The target is 7,8-dihydroneopterin aldolase from Pelagibaculum spongiae.

Target sequence: MSDTVFIHDLQFPAIIGIMDHERLQRQTVSMDIEFTTDISKAAASGNIEDTVSYAEVAERVTELAQNGEYLLVESLAEDSAQLILQSYSAIEQVTIKVAKPDILPNAGAVGVKIERRR

Starting binder sequence: NVEGLSKEEYRRIAAEKLRELIERARRYIREGRASRRNRRALRKGIKRVLAKYVVQAFGLEAYYSLMGILASSVENTYEEFIEVLRRIIEILER

Predicted starting complex, target first:
């Protein structure tokens, strides 16, 4: 069992989706990212090198989404999970939710939630 | 569908509601409470107004267009956010 680090409600504009208007106009993307890692060493040492930078994770995932112009939220979620697992050997498992809060007027959001393990 | 209101009435009410949200945003600035959390609450309120009035009066395409304009403000300052809202109101009042 490992501790969980989280980024909740990460929001940015991006091109995503298959509808004609989605291909031409950015919409708000909202992501939740949680990953399991052992934080006990960093907590004991106070050394930032002993932990995974959630700020860096957020930045890299945002860039991936904004550059990718994904057709499917599933594809963004999968690529984000693989990016995180491949970049940070200390991460054992990641859970990613990708949502489009604006696409349905009468719903708060639609999207996918996936879990991937090393 | 129009539920007893004209398109001009839907437009006017939407603009009034958006002005109320602008005033709330200005109050947050004055009170030192212009946080990302409060901006997100304002965005949800804007979506609700557009969903309720613009979809009924002008259909989904108009809704998507205005929400796209709003999406540009996700990372903007509160002042830039307010300016985006003013532009949406100008569109509604044309």

All structures and binding outcomes described here are computed predictions, with no experimental measurement behind them.

## Variant 1: R43F

R43F, in the binder's second helix, gives a far poorer predicted binder than the baseline, which is the best design so far and at this point the starting sequence. Binder R43 donates a hydrogen bond to T28, on a strand of the target. Phenylalanine replaces that flexible, charged side chain with a rigid ring that has no donor, and the variant cannot be placed on the target with confidence. The ring may suit this polar spot poorly, but without a reliable structure the cause is uncertain. R43 stays.

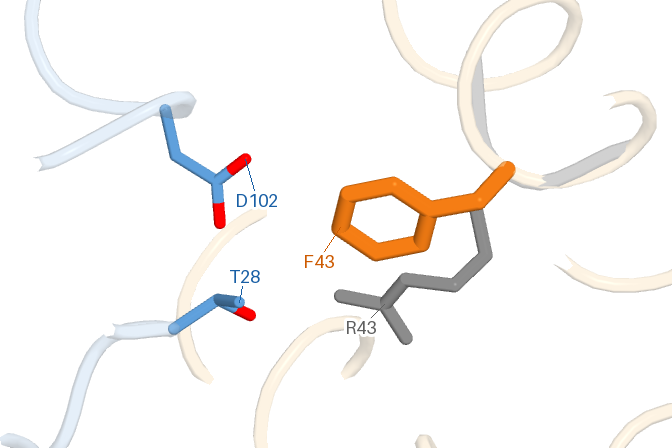
R43F overlaid on the baseline pose near target T28 and D102, with the old side chain in gray, the new one in orange and target residues in blue. In every panel, a dashed line is a polar contact in that particular model; a bond that most other predictions lack is treated as absent in the text.

## Variant 2: R40K

R40K leaves predicted binding essentially unchanged. In the baseline, R40 on the binder's second helix lies against the target strand residues D9 and Q11, forming a salt bridge with D9 and a hydrogen bond with Q11. Lysine keeps the positive charge, the salt bridge and the packing against D9, but gives up Q11. The contact with Q11 therefore appears dispensable here. With nothing gained, the edit is not adopted.

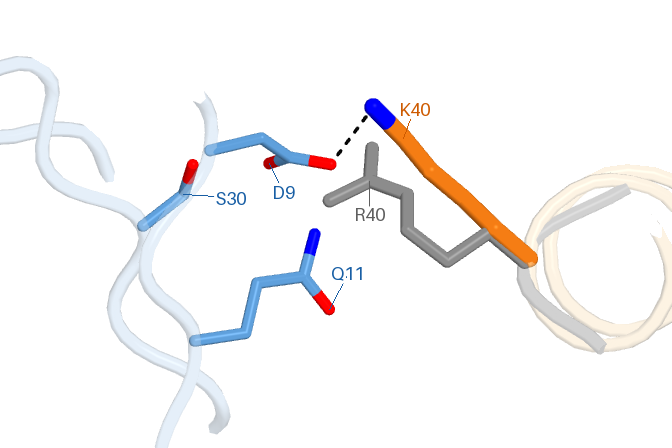
The R40K edit, shown with target D9, Q11 and S30.

## Variant 3: G68S

The predicted effect of G68S is positive. Binder G68, in the third helix, has no side chain and only grazes the target loop residues Q25 and R26. Serine rests against Q25 and forms a hydrogen bond with the backbone of R26. A small hydroxyl group seems well matched to this gap, reaching a main-chain partner while adding little bulk. Serine is also less flexible than glycine, which may help the helix. G68S enters the baseline.

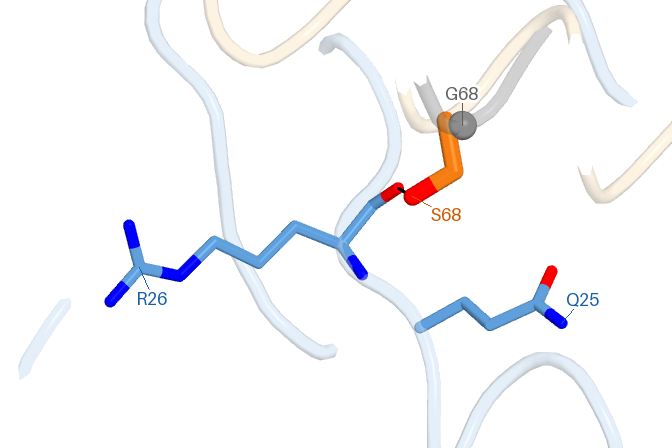
The G68S edit beside target Q25 and R26.

## Variant 4: Y64W/N76D

Y64W/N76D is a better predicted binder than the baseline. Y64, in the binder's third helix, packs against target H21 and I103 and hydrogen-bonds to the I103 backbone. Tryptophan preserves these interactions, its ring NH being a suitable donor, and its larger surface also reaches target M19. Binder position 76 lies in a loop and has no persistent contact with the target as either asparagine or aspartate.

The added nonpolar packing is a plausible source of the gain, but the edits arrive together, and an indirect effect of the new negative charge cannot be excluded. Both are carried forward.

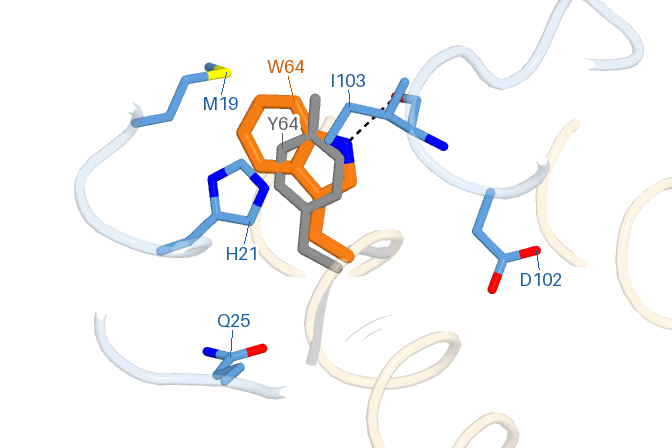
The Y64W edit among target M19, H21, Q25, D102 and I103.

## Variant 5: W64L

W64L has a strongly negative predicted effect. Leucine still touches target H21 and I103, but it falls short of M19 and has no donor to offer the I103 backbone. A new salt bridge between binder R43 and target D102 does not make up the difference. Hydrophobic character alone thus seems insufficient at position 64, where tyrosine and tryptophan both combine a broad aromatic face with a hydrogen-bonding group. The baseline retains W64.

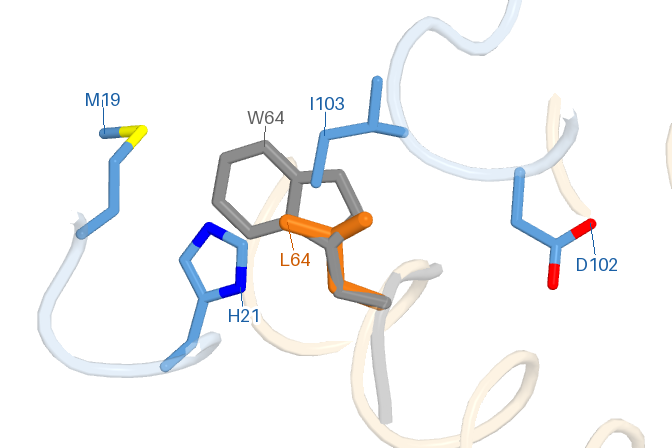
The W64L edit, with target M19, H21, D102 and I103.

## Variant 6: M67K/E75H

With M67K/E75H, the design becomes a much poorer predicted binder. In the baseline, M67 on the binder's third helix lies against target D102, while the binder loop residue E75 only brushes target Q11, F12 and P13. The variant has no reliable bound arrangement, so its new contacts cannot be read.

Lysine might seem a natural partner for an aspartate, but a charge confined in an interface pays a cost for shedding water. That is one possible explanation, and the effect of the histidine cannot be separated from it. Neither edit is kept.

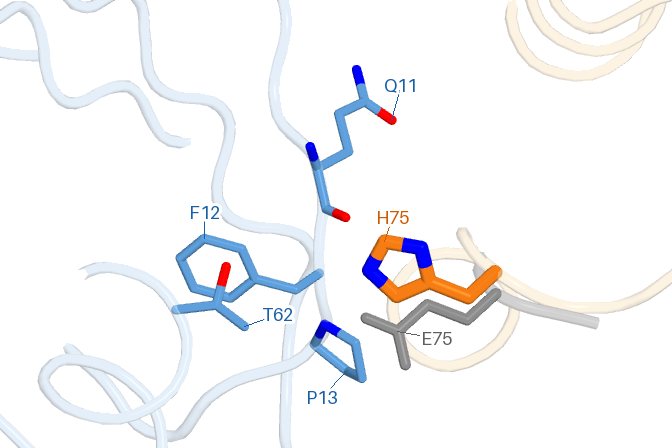
The E75H edit superimposed on the baseline pose near target Q11, F12, P13 and T62.

## Variant 7: S65H/E75K

The predicted effect of S65H/E75K is neutral. Position 65, in the binder's third helix, makes only marginal contact with target Q25 as either serine or histidine. At binder position 75, lysine remains at the fringe of target Q11 and F12 and no longer reaches P13. Both positions appear peripheral, since the pair accepts a larger side chain and a charge reversal. This tolerance points toward M67K as the problem in variant 6, although lysine at 75 is not a direct test of histidine. The baseline is unchanged.

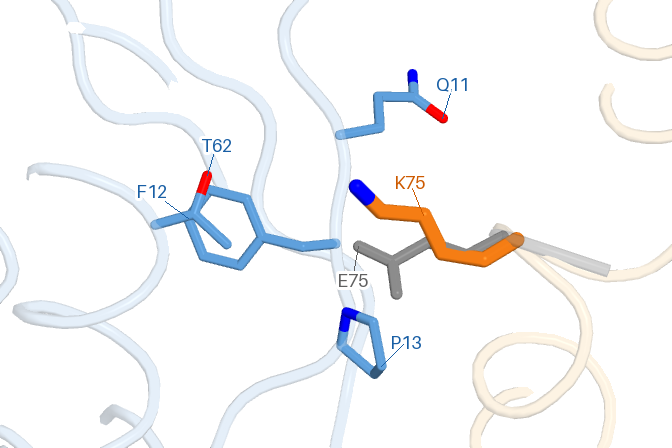
The E75K edit next to target Q11, F12, P13 and T62.

## Variant 8: I46T/S68N

I46T/S68N yields a poorer predicted binder. Position 46, in the binder's second helix, has no stable target contact before or after the edit. At binder position 68, asparagine packs against target Q25 and hydrogen-bonds to it, but the serine's bond to the R26 backbone disappears. Further along the helix, binder V74 gains packing with target F12 and P13, while binder A71 loses contact with target T28.

The longer side chain may reseat the helix slightly, or threonine may disturb packing within the binder. This variant cannot distinguish the two, and both edits are dropped.

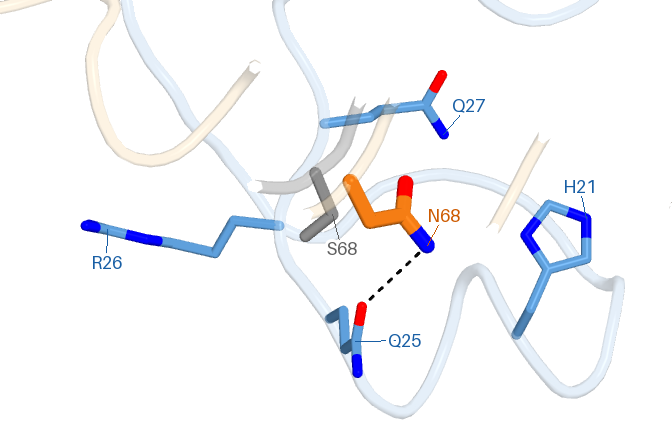
The S68N edit, shown with target H21, Q25, R26 and Q27.

## Variant 9: Y63F

For Y63F, the predicted effect is large and negative. Y63, in the binder's third helix, hydrogen-bonds to the backbone of target D102 and packs against target P105. Phenylalanine lacks only the hydroxyl, yet it holds no lasting contact with the target, and the binder shifts to a different pose. The hydroxyl probably fixes the ring against this target loop and helps set the position of the whole binder. Y63 is retained.

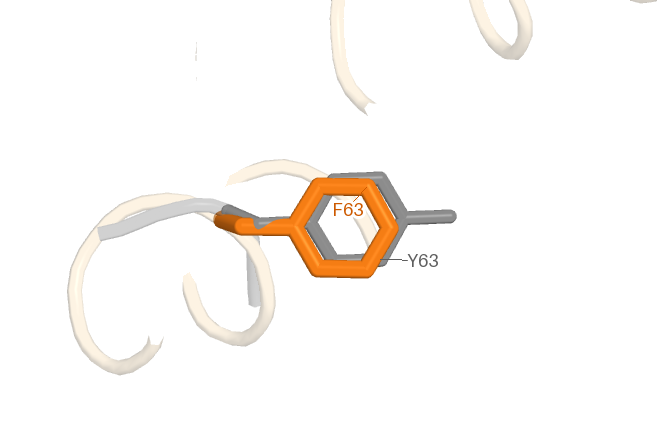
The Y63F edit, with the old binder overlaid on the new pose and no target residue near enough to be drawn.

## Variant 10: K47W

K47W is a far poorer predicted binder than the baseline. K47 extends from the binder's second helix, packs against target P105 and hydrogen-bonds to the backbone of target P101, L104 and A107. A lysine ammonium group suits such a cluster of main-chain carbonyls because it can donate in several directions from the end of a slender chain. Tryptophan is bulky, uncharged and unlikely to reproduce that geometry, and no dependable complex emerges. The edit is discarded.

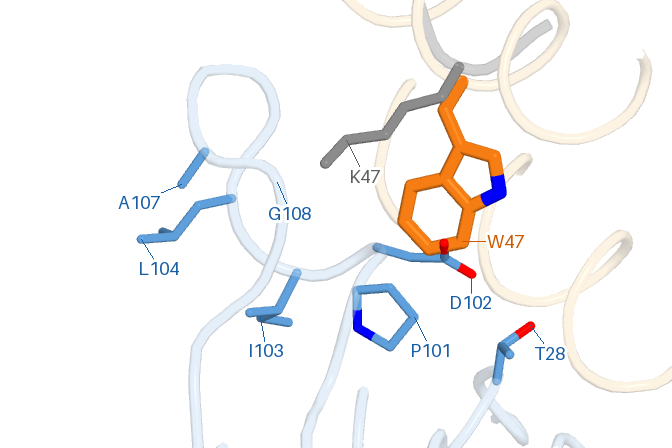
K47W placed on the baseline pose among target T28, P101, D102, I103, L104, A107 and G108.

## Variant 11: L60Q

L60Q has a negative predicted effect. L60, in the binder's third helix, joins binder A51, V55, K47 and Y63 in packing around target P105. Glutamine makes only slight contact with the proline, and a new hydrogen bond from binder S65 to target Q25 does not offset the loss. The nonpolar proline ring is probably better covered by leucine than by a polar amide. L60 remains in the baseline.

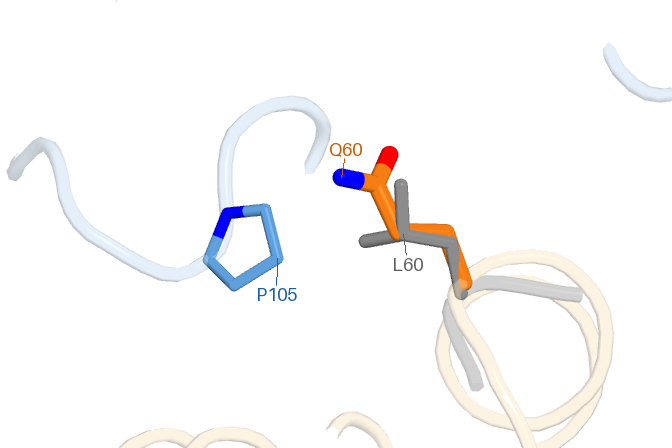
The L60Q edit beside target P105.

## Variant 12: S68N

On its own, S68N gives a poorer predicted binder. Asparagine keeps the packing against target Q25 but again loses the hydrogen bond to the target R26 backbone, and here it forms none with Q25. The edit is therefore unfavorable even without I46T, whose own effect remains unknown. Of the residues tried at binder position 68, only serine bonds to R26, which suggests that the length and geometry of the side chain matter more than polarity alone. S68 stays.

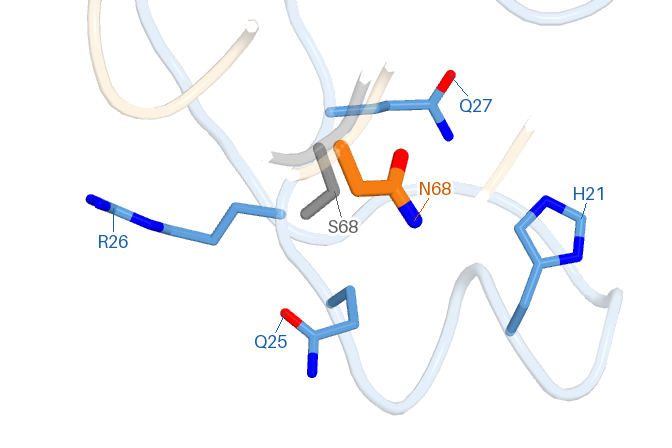
The S68N edit near target H21, Q25, R26 and Q27.

## Variant 13: K47V/Y63M

The predicted effect of K47V/Y63M is sharply negative. In the baseline, both binder residues hydrogen-bond to the backbone of the target loop spanning P101 to A107, and both pack against P105. Valine is short and nonpolar, and methionine has neither the ring nor the hydroxyl of tyrosine. The variant finds no trustworthy pose. This is consistent with the earlier single edits at these positions, but the loss cannot be divided between the two, and neither is adopted.

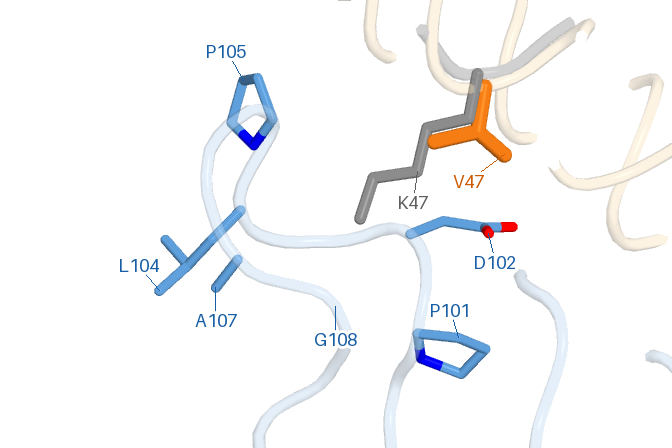
K47V overlaid on the baseline pose, with target P101, D102, L104, P105, A107 and G108.

## Variant 14: R40K

Applied to the current baseline, R40K again makes no appreciable difference to predicted binding. Binder R40 now forms a salt bridge with target D9, hydrogen-bonds to its backbone and packs against target Q11. Lysine retains the salt bridge and packs against D9, while the other contacts lapse. Binder R36 also pairs with D9 in this variant, so a nearby arginine may share the role. The baseline keeps R40.

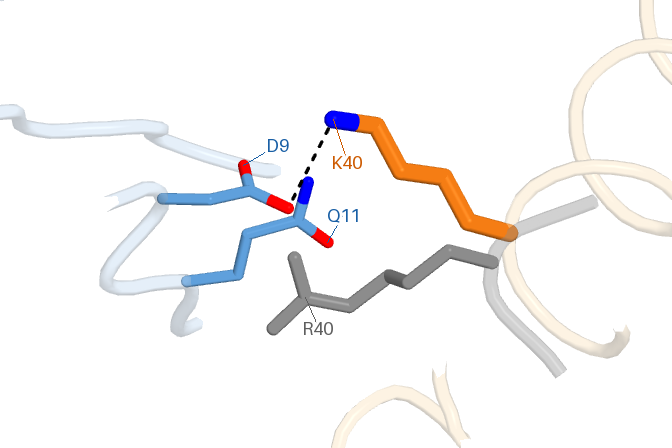
The R40K edit beside target D9 and Q11.

## Variant 15: K47Q

K47Q produces a much poorer predicted binder. Glutamine is polar and can donate hydrogen bonds, but it is neutral and shorter than lysine. The baseline's bonds to the backbone of target P101, L104 and A107 give way to a complex too uncertain to interpret. Taken with the tryptophan and valine variants, this suggests that the loop needs the reach and charged tip of lysine, and that a generic donor is not enough. K47 is retained.

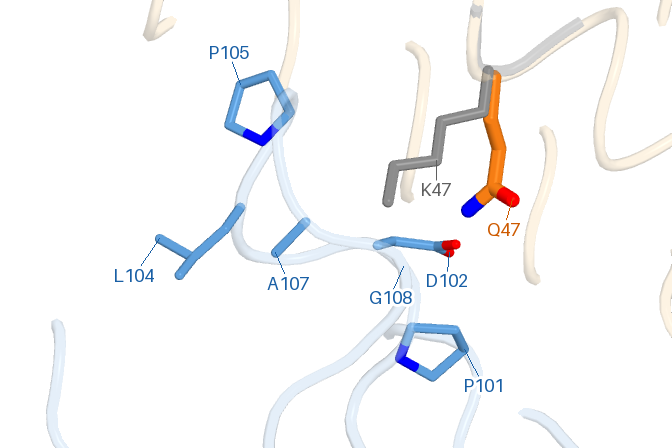
K47Q superimposed on the baseline pose near target P101, D102, L104, P105, A107 and G108.

## Variant 16: R40H

R40H is neither a better nor a poorer predicted binder. The shorter histidine loses the arginine's salt bridge and backbone hydrogen bond to target D9, and only skims D9 and Q11. Binder R36 again forms a salt bridge with D9, which may compensate. The hydrogen bond from binder R43 to target T28 also disappears at no evident cost, so losing that bond alone is unlikely to explain the R43F result. The edit is not carried forward.

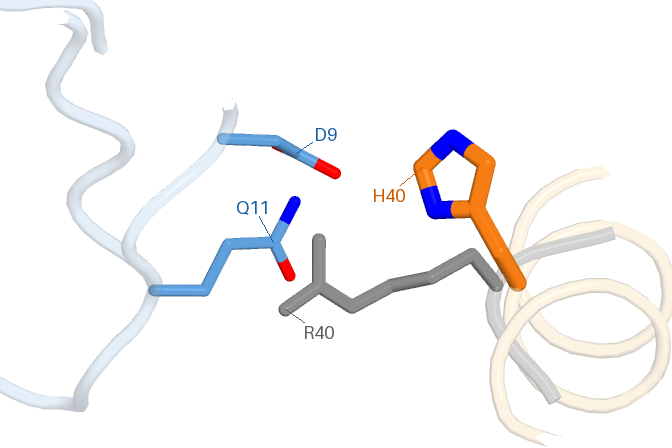
The R40H edit, shown with target D9 and Q11.

## Final design and target preferences

The best design carries Y64W/G68S/N76D. It is a far better predicted binder than the starting sequence, and its interface is modelled with confidence.

Final binder sequence: NVEGLSKEEYRRIAAEKLRELIERARRYIREGRASRRNRRALRKGIKRVLAKYVVQAFGLEAYWSLMSILASSVEDTYEEFIEVLRRIIEILER

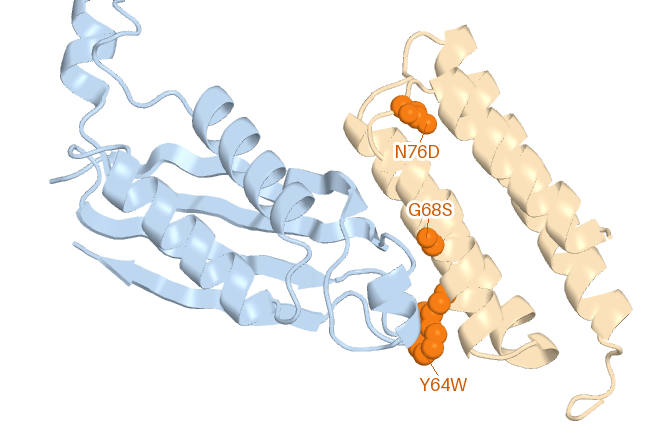
The whole final complex, with the target in pale blue, the binder in pale orange and the side chains that differ from the start as orange spheres.

The predictions favor a binder anchored on the target loop from P101 to A107, with side chains that bond to its backbone and cover P105. This calls for lysine at binder position 47, tyrosine with its hydroxyl at 63, and a nonpolar residue such as leucine at 60. At binder position 64 they favor a large aromatic donor, with tryptophan spanning target M19, H21 and I103, though its benefit is seen only together with N76D. At binder position 68, a small serine bonded to the target R26 backbone does better than glycine or asparagine.

The edits to avoid are those that remove these backbone bonds or put a polar group against target P105. Phenylalanine at binder position 43 is also disfavored, as is M67K/E75H, so R43 and M67 are the safer choices. Binder position 40 accepts lysine or histidine, and positions 65 and 75 tolerate S65H/E75K, but none of these changes improves predicted binding.